Walking a nanobody's loops across a helical face of UPF0342 protein STRDD12_00007

The target is UPF0342 protein STRDD12_00007 from Streptococcus, and the binder is a nanobody, a single antibody domain that reaches out with three loops, CDR1 to CDR3. The site poses a mixed chemical problem. Much of it is helical surface where oily side chains sit among glutamines and acids, so a binder has to cover the oily parts without stranding the polar ones. Everything below, structures and outcomes alike, was computed; nothing was measured in the laboratory.

Target sequence: MSVNVYDLANALERGLRQLPEYQAVKDAKAAIQADEAAQAILTEFLHLQEHFQQAMATGQMPTEADQSAMAAVSEKIEGNPLVKAYFDQQQRLGVYIQDIEGIIFKPLQELMQND
Starting nanobody, the first parent sequence: QVQLVESGGGLVQAGGSLRLSCAASGRTFSIYSMGWFRQAPGKEREIVGAINLRDDTTYYADSVRGRVTISRDYAQNTVYLQMNSLKPEDTAVYYCAAQDGFGWLSLRGMGYYYYWGQGTQVTVSS

Predicted structure:
């Protein structure tokens, strides 16, 4: 008799989908997809975010130009109610995800400690 | 524009303490978290710790094993890194970095910190 951790993971995934915070993000994204200006802003942000991820993966520091570009798109986000709402809701869902990530990684972190 | 300015670095004897400060200025209304990173000569940059400015939740890397504390000034977007029991291997350039509230947030993910300071040198002599 053994614990099936994949069954537990699937139950967690179903629970996350039932969160009001999950549905709020889903609804906000649908609103963006129906608005051309909002969609353009979100697309620009996602391309910049991918650039930051790639640069950091190769050990690079964000340039001043990179940081200025992100600040500029952030202003566009603040000025668009649909994109702003999407990220506000995503932050709320993100709290759950960060908490769960910490729980899941705790056993590995404990094994990597040398007391 | 978001500007981060580190201060408090310097030369310290092993076993000593330093307090680093990071002041955020400019368009800070979107800053969600601030973190401390370090890079020793010839090594990759690594997280030291981070703080969520909304609820003061903190994260610390295992490499600092209870020797550091992150706090902040509730009046301003300023965070502090108190480092105790310093060792020569703590010698590095220490960077302050900030996440804005947009995008998929990960306190551990360096690529989600879009704004970086210039760094302050900490040297721990034996």
């Amino acid at each position: 008799m053994s614990v099936n951790v994949y069954d537990l993971a699937n139950a967690l995934e179903r629970g996350l989908r039932q969160l009001p915070e999950y549905q709020a993000v889903k609804d906000a994204k649908a609103a963006i997809q129906a608005d051309e200006a909002a969609q353009a802003i979100l697309t620009e942000f996602l391309h910049l975010q991918e650039h930051f991820q790639q640069a950091m993966a190769t050990g690079q520091m964000p340039t001043e130009a990179d940081q200025s570009a992100m600040a500029a798109v952030s202003e566009k986000i603040e000025g668009n109610p649909l994109v702003k709402a999407y990220f506000d809701q995503q932050q709320r869902l993100g709290v759950y995800i960060q908490d769960i990530e910490g729980i899941i990684f705790k056993p590995l972190q404990e094994l990597m400690q040398n007391d | 524009q978001v500007q981060l300015v580190e201060s408090g670095g310097g030369l310290v004897q092993a076993g000593g303490s330093l307090r680093l400060s990071c002041a955020a200025s400019g368009r800070t209304f979107s800053i969600y978290s601030m973190g401390w990173f370090r890079q020793a000569p010839g090594k990759e940059r690594e997280i030291v710790g981070a703080i969520n400015l909304r609820d003061d939740t903190t994260y610390y890397a295992d490499s600092v094993r209870g020797r550091v504390t992150i706090s902040r000034d509730y009046a301003q977007n300023t965070v502090y890194l108190q480092m105790n029991s310093l060792k020569p291997e703590d010698t590095a350039v220490y960077y302050c970095a900030a996440q804005d509230g947009f995008g998929w947030l990960s306190l551990r993910g360096m690529g989600y910190y879009y704004y970086w300071g210039q760094g302050t040198q900490v040297t721990v002599s034996s």

Residues are numbered sequentially along each chain, not by an antibody scheme. On the target, F45, F52, M56, M70, I77 and F87 supply oily surface, Q49, Q53, Q67, Q90, Q91 and Q98 supply polar groups, and E75 and E78 add negative charge. A loop, G59 to P62, borders the site. The binder's framework met that loop through R45, Y95 and W116, while CDR3 covered most of the helical face. At each step several mutations were made together on the parent sequence, and they were kept only if predicted binding improved.

Step 1 combined F29A, F102Y, G103A and R108T. In the parent sequence, F29 in CDR1 lay against the target's E78. In CDR3, F102 was packed among F45, S74, I77, E78 and F87, G103 lightly met F45, Q49, F87 and Q90, and R108 grazed F105. The set brought a large predicted loss, and the parent sequence stayed. The model gave no placement reliable enough to read new contacts. One possible contributor is F102Y, which brings a polar hydroxyl toward oily F45, I77 and F87.

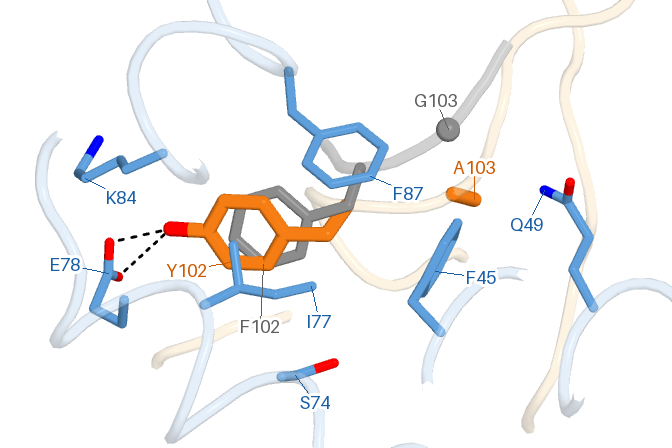
Close-up of binder mutations F102Y and G103A, with the old side chains gray, the new ones orange and target residues F45, Q49, I77 and F87 among those in blue. These views use one predicted model apiece and draw its polar contacts as dashes; the discussion ignores those that don't recur across predictions.

Step 2 tried G101K, Y112N and Y115T, all in CDR3. The backbone of G101 hydrogen-bonded to the target's Q91, Y112 rested on Q53, and Y115 made light contact with Q67, M70, A71 and S74. Predicted affinity fell, so the parent sequence was unchanged. The new contacts could not be read with confidence. G101K adds a long, charged side chain where there was none, which may have disturbed the loop.

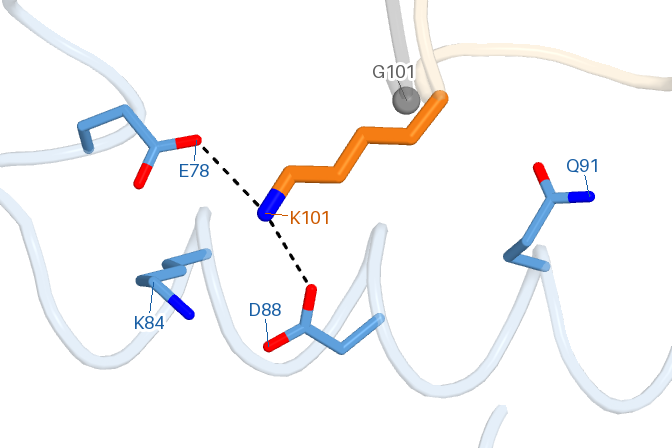
Close-up of binder mutation G101K near target residues E78, K84, D88 and Q91.

Step 3 introduced F102W, G103Y and Y115H. F102 still filled the space among F45, S74, I77, E78 and F87, with G103 beside it and Y115 lightly touching the Q67 to S74 stretch. The combination was computed to be strongly unfavorable and was dropped. Its pose was too uncertain to interpret, but F102W and G103Y both add bulk at neighboring positions, perhaps more than the site could take.

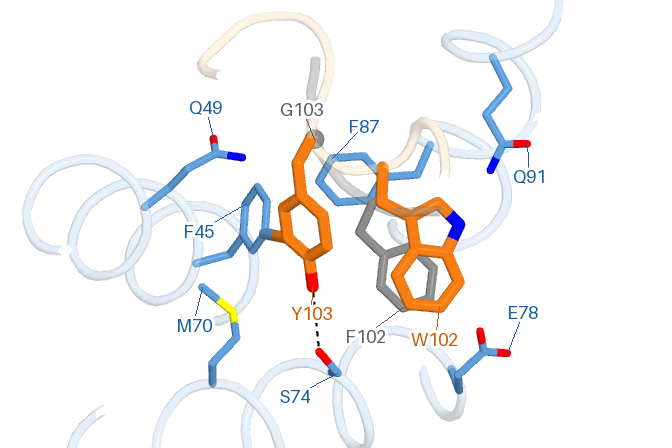
Close-up of binder mutations F102W and G103Y, with target residues F45, Q49, E78, F87 and Q91 among those drawn.

In step 4 the mutations were L107I, R108K and Y112R. L107 had no lasting contact with the target, R108 only grazed F105, and Y112 lay on Q53. Predicted binding was reduced, and the parent sequence carried on. No dependable pose emerged, and the old contacts do not explain the result: two of the three changes were conservative, and the residues involved touched little.

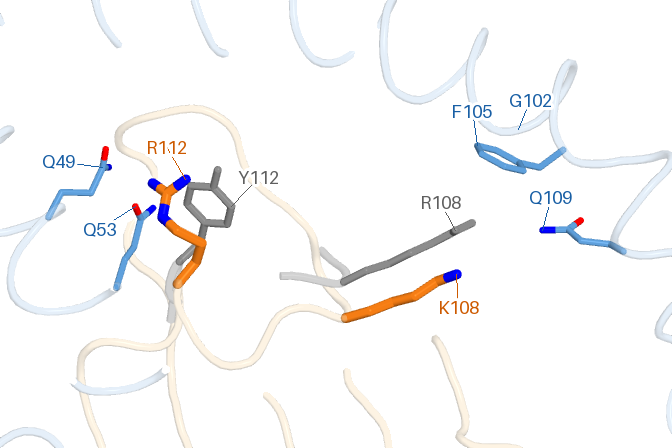
Close-up of binder mutations Y112R and R108K near target residues Q49, Q53, G102, F105 and Q109.

Step 5 changed R54M in CDR2 together with W104Y, S106D and Y114L in CDR3. R54 had no steady partner, W104 covered Q90 and L93, and S106 lightly met Q98 and E101. Y114 did more, hydrogen-bonding to Q49 while lying against Q49, F52 and M70. The set was predicted to diminish binding greatly, and it was not kept. The new arrangement could not be trusted. Leucine's side chain cannot hydrogen-bond, so Y114L probably cost the link to Q49.

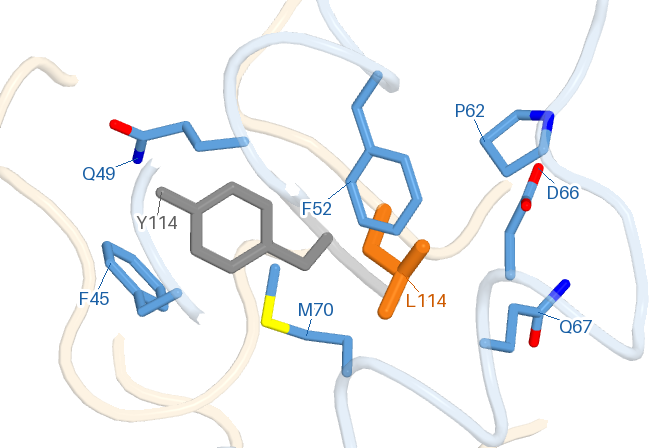
Close-up of binder mutation Y114L, with target residues F45, Q49, F52, Q67 and M70 among those drawn.

Step 6 brought R27F and S30G in CDR1 together with M110E and Y112R in CDR3. R27 lay along the target's E75, S30 had no steady contact, M110 packed against M56, and Y112 covered Q53. Predicted affinity rose, and all four mutations entered the parent sequence. F27 found no steady partner, G30 lightly met E78, E110 stayed against M56, and R112 made only slight contact with Q49 and Q53. Elsewhere, F29 gained contact with A71 and S74, and V2 with A71, while the backbone hydrogen bonds from G101 to Q91 and from G111 to Q53 disappeared. The added contacts around A71 may have outweighed those losses, but the gain belongs to the set. Y112R had also appeared in step 4, in a set that lost.

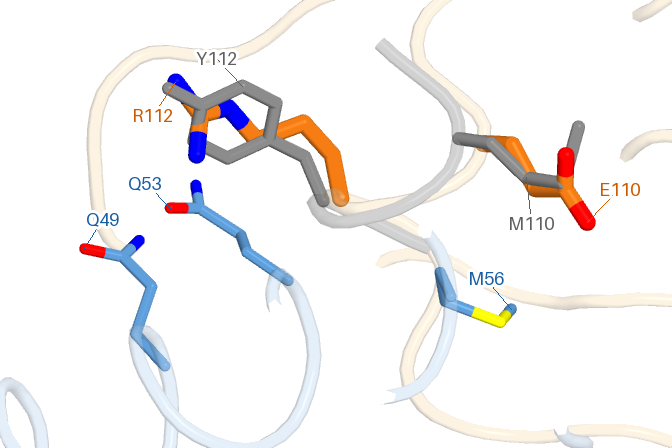
Close-up of binder mutations Y112R and M110E near target residues Q49, Q53 and M56.

Step 7 tested D100Y, F102V and W104Y on this new parent sequence. D100 hydrogen-bonded to the target's S74, F102 kept its place among F45, S74, I77, E78 and F87, and W104 lay over Q90, L93 and G94. A large predicted loss followed, and the parent sequence stood. Contacts in the variant were not resolved reliably. Valine is smaller than phenylalanine, so F102V may have left oily surface poorly covered.

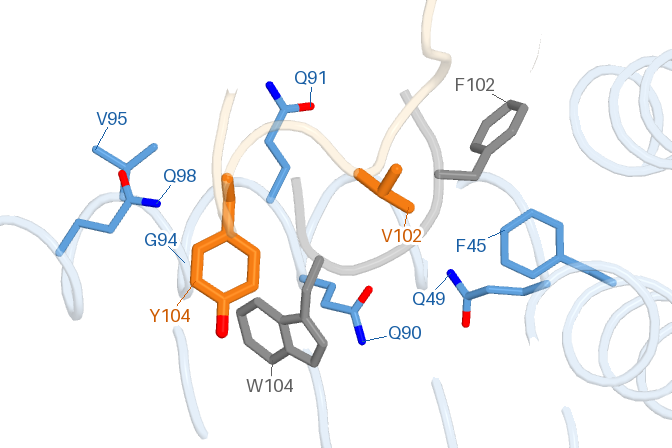
Close-up of binder mutations F102V and W104Y, laid onto the earlier design's pose, with target residues F45, Q49, Q90, G94 and Q98 among those drawn.

Step 8 paired G30A in CDR1 with Y113D and Y114R in CDR3. G30 brushed E78, Y113 made slight contact with M56, and Y114 bonded to Q49 while resting on F52 and M70. Together these changes were computed to be highly unfavorable, and they were set aside. No new contacts could be assigned. Both CDR3 changes place charge close to oily target side chains, a likely penalty.

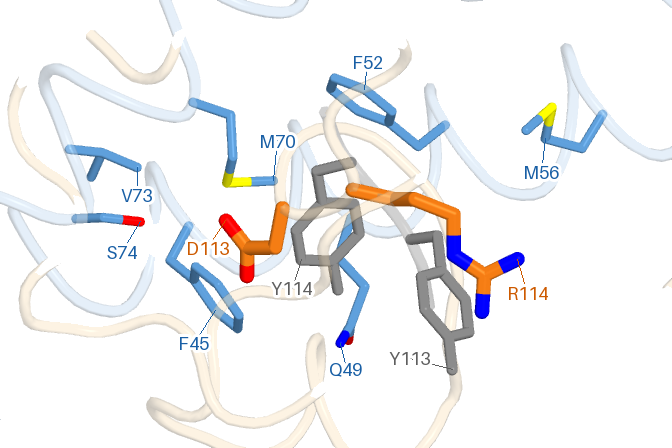
Close-up of binder mutations Y114R and Y113D, laid onto the earlier design's pose, with target residues Q49, F52, M56 and M70 among those drawn.

Step 9 made T28Y, D100R and E110L. T28 lightly touched E75 and E78, D100 held its hydrogen bond to S74, and E110 lay against M56. Predicted binding was sharply reduced, leaving the parent sequence in place. The pose was again unreliable. Arginine is much longer than aspartate and carries the opposite charge, so D100R may not have preserved the bond to S74.

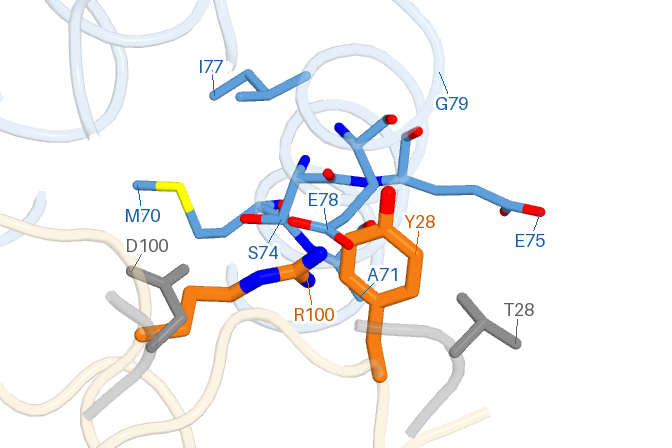
Close-up of binder mutations T28Y and D100R, laid onto the earlier design's pose, with target residues A71, S74, E75 and E78 among those drawn.

Step 10 joined T28I to Y114M and Y115S. T28 had its slight contact with E75 and E78, and Y114 its bond to Q49 and its packing on F52 and M70. Y115 now lay against Q67, M70 and A71, and its side chain hydrogen-bonded to the backbone of A71. Predicted affinity fell steeply, and none of the three was retained. The model offered no firm view of the replacements. Y115S swaps a broad aromatic ring for a very small side chain, which would be expected to cover less of M70 and A71.

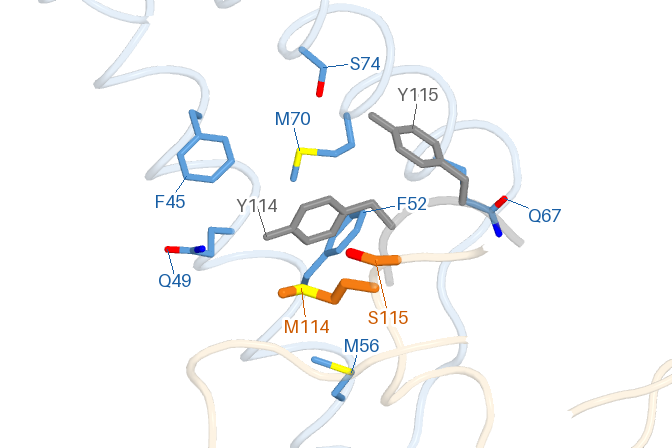
Close-up of binder mutations Y114M and Y115S, with target residues Q49, F52, Q67 and M70 among those drawn.

Step 11 put F102Y, G103L, G111P and Y115F into CDR3. F102 and Y115 had the packing already described, G103 lightly met F45, Q49, F87 and Q90, and G111 did the same with F52, Q53 and M56. The outcome was a large predicted loss, so the parent sequence remained. The new contacts were too uncertain to use. Proline restricts the backbone far more than glycine does, so G111P may have forced the loop out of shape.

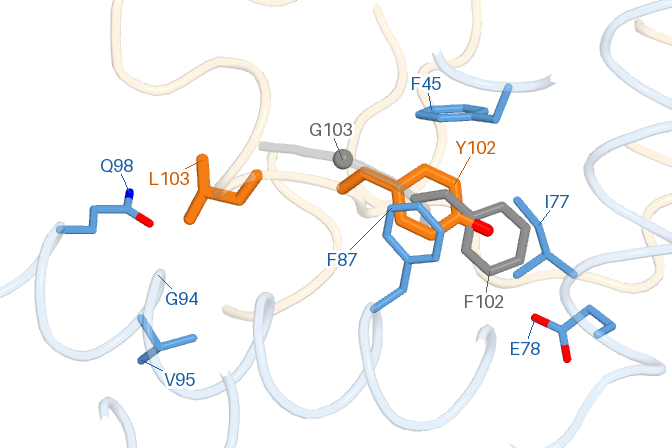
Close-up of binder mutations F102Y and G103L, with target residues F45, I77, F87, V95 and Q98 among those drawn.

Step 12 combined Y32L in CDR1 with F102V and G103A. Y32 just reached Q91, F102 was packed among its five target neighbors, and G103 sat lightly beside them. The set was predicted to weaken binding greatly and was rejected. This time contacts could be read. L32 still brushed Q91, V102 kept F45, I77 and F87 but lost S74 and E78, and A103 touched only Q91. Y115 also lost its hydrogen bond to the backbone of A71. Valine's smaller size plausibly explains the thinner contact at 102.

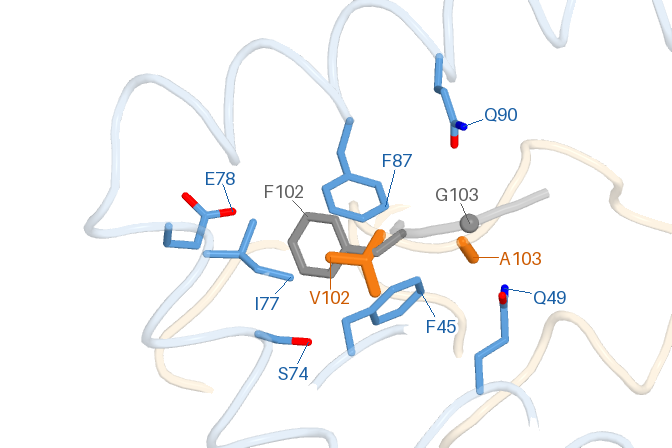
Close-up of binder mutations F102V and G103A, with target residues F45, S74, I77, E78 and F87 among those drawn.

Step 13 tried Y32F, Y113L and Y114I. Y32 had its slight contact with Q91 and Y113 with M56, while Y114 combined the bond to Q49 with packing on F52 and M70. Computed binding dropped by a large margin, and the parent sequence was kept. The variant's position was not well determined. Isoleucine is oily enough for F52 and M70 but offers Q49 no hydrogen bond from its side chain, a likely cost.

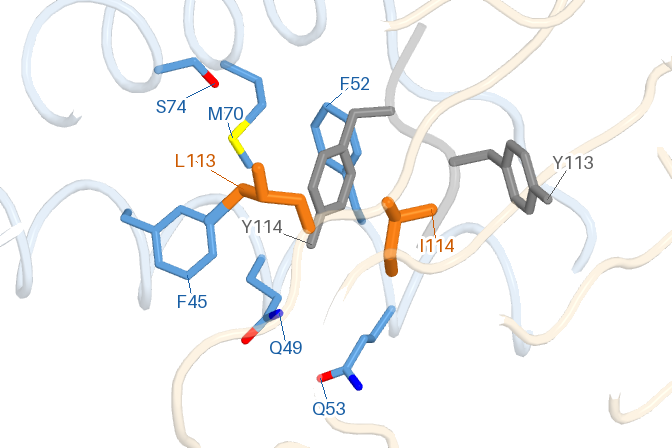
Close-up of binder mutations Y114I and Y113L, with target residues Q49, F52, Q53 and M70 among those drawn.

Step 14 replaced four aromatic residues at once: F29M, F102N, Y114T and Y115N. F29 lay against A71, S74 and E78, F102 among F45, S74, I77, E78 and F87, Y114 on F52 and M70 with its bond to Q49, and Y115 on Q67, M70 and A71 with its bond to the A71 backbone. The predicted loss was large, and the parent sequence did not change. No trustworthy contacts came back. Losing that much aromatic surface together is the simplest likely reason, though it cannot be divided among the four.

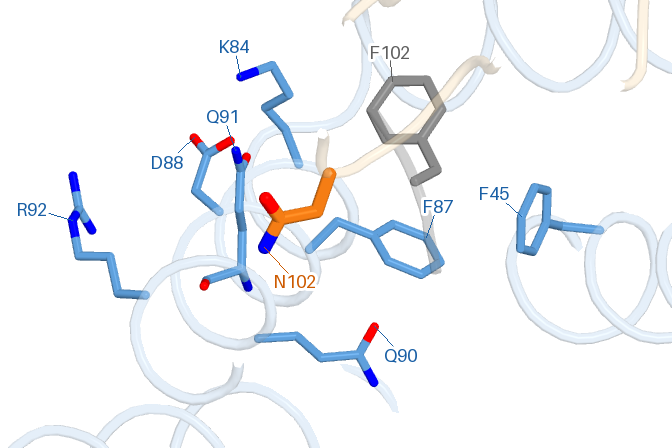
Close-up of binder mutation F102N, laid onto the earlier design's pose, with target residues F45, K84, F87 and Q91 among those drawn.

Step 15 made D100N, L105G and Y115F. D100 hydrogen-bonded to S74, L105 lay against Q91, and Y115 packed on Q67, M70 and A71 while bonding to the backbone of A71. The trio was predicted to boost binding, and it became part of the parent sequence. N100 kept the bond to S74, G105 had no steady contact, and F115 held its packing but gave up the A71 bond. W104 gained a backbone hydrogen bond to Q49, and Y114 now packed on Q49 too; V2 lost A71, F102 lost E78 and W104 lost G94. Asparagine is close to aspartate in size and still polar, which probably let the S74 bond survive. The gain cannot be pinned on any one mutation, and Y115F had also been in the losing set of step 11.

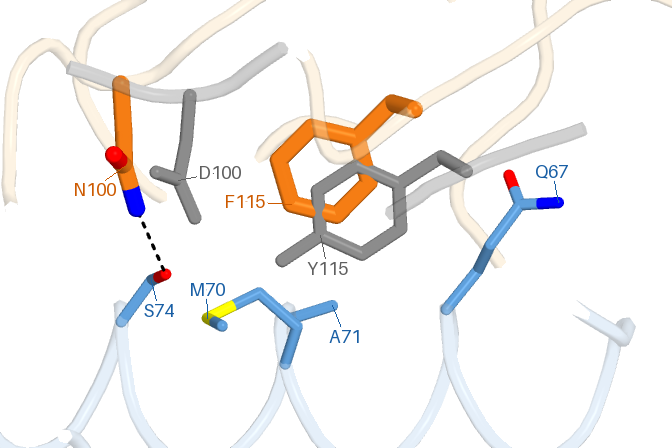
Close-up of binder mutations Y115F and D100N near target residues Q67, M70, A71 and S74.

Step 16 applied F29D, F102Y and Y114G to the updated parent sequence. F29 lay against A71, S74 and E78, F102 against F45, I77 and F87, and Y114 against F45, Q49, F52 and M70, with its bond to Q49. Predicted affinity fell far, and the mutations were discarded. The resulting contacts could not be established. F29D sets a negative charge near the target's E78, where repulsion is a reasonable suspicion.

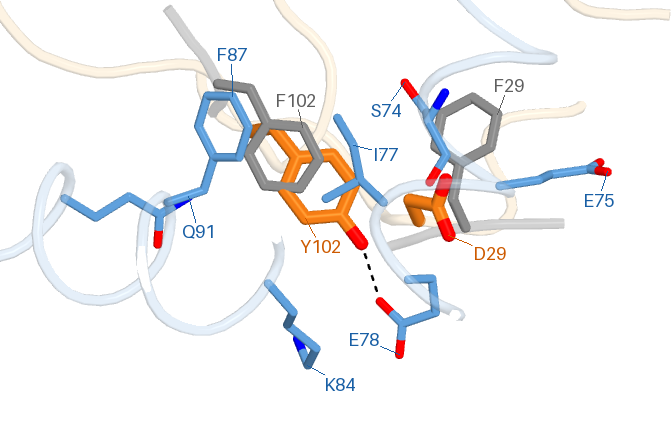
Close-up of binder mutations F102Y and F29D, with target residues S74, I77, E78 and F87 among those drawn.

Step 17 tested F29L, F102G and E110A. F29 and F102 had the contacts just described, and E110 lay against M56. The set was computed to be strongly unfavorable, so the parent sequence stood. L29 kept only S74, G102 lightly met F45, F87 and Q90, and A110 just grazed M56. W104 gained L93 but lost its backbone bond to Q49, and R45 lost its bond to the backbone of Q60. Glycine has no side chain to cover oily surface, which likely accounts for the weak contact at 102.

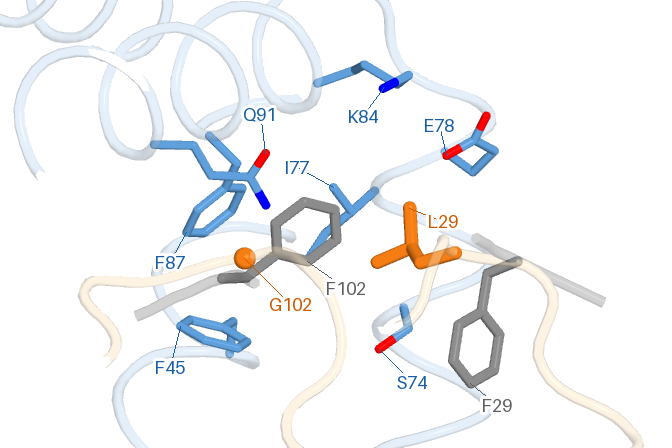
Close-up of binder mutations F102G and F29L, with target residues F45, S74, I77, E78 and F87 among those drawn.

The best design overall was therefore the parent sequence set at step 15. It differs from the start by R27F, S30G, D100N, L105G, M110E, Y112R and Y115F, and its predicted gain over the start is large. Its modelled interface deserves only moderate confidence.

Final design: QVQLVESGGGLVQAGGSLRLSCAASGFTFGIYSMGWFRQAPGKEREIVGAINLRDDTTYYADSVRGRVTISRDYAQNTVYLQMNSLKPEDTAVYYCAAQNGFGWGSLRGEGRYYFWGQGTQVTVSS

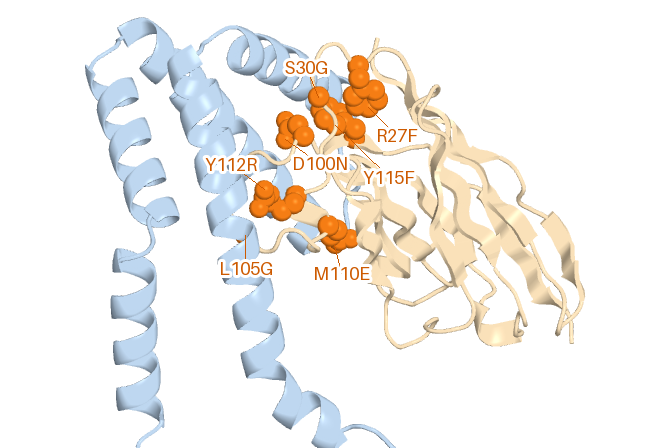
The whole final complex, with the target pale blue, the binder pale orange and the side chains that differ from the start shown as orange spheres.

What does this target want from a binder? The predictions favor an aromatic core in CDR3. F102 should stay phenylalanine, facing F45, I77 and F87: every set that replaced it, whether with tyrosine, tryptophan, valine, asparagine or glycine, lost heavily. Y114 should stay tyrosine, because it pairs oily contact with F52 and M70 with a hydrogen bond to Q49, and no replacement appeared in a winning set. Position 115 wants an aromatic ring over M70 and A71; phenylalanine is in the best design, while small or polar substitutes appeared only in losing sets. In CDR1, F29 is best left as a large aromatic against A71 and S74. Position 100 favors a compact polar side chain that can bond to S74, and position 110 tolerates glutamate beside M56. R45, Y95 and W116 hold the target's G59 to P62 loop in the model but were never varied. The predictions advise against charge or lost bulk at the aromatic positions, and against side chains at G103, although no mutation was tested alone, so each lesson remains a strong hint at most. Y112R, found in both a losing and a winning set, shows how much the accompanying changes can matter.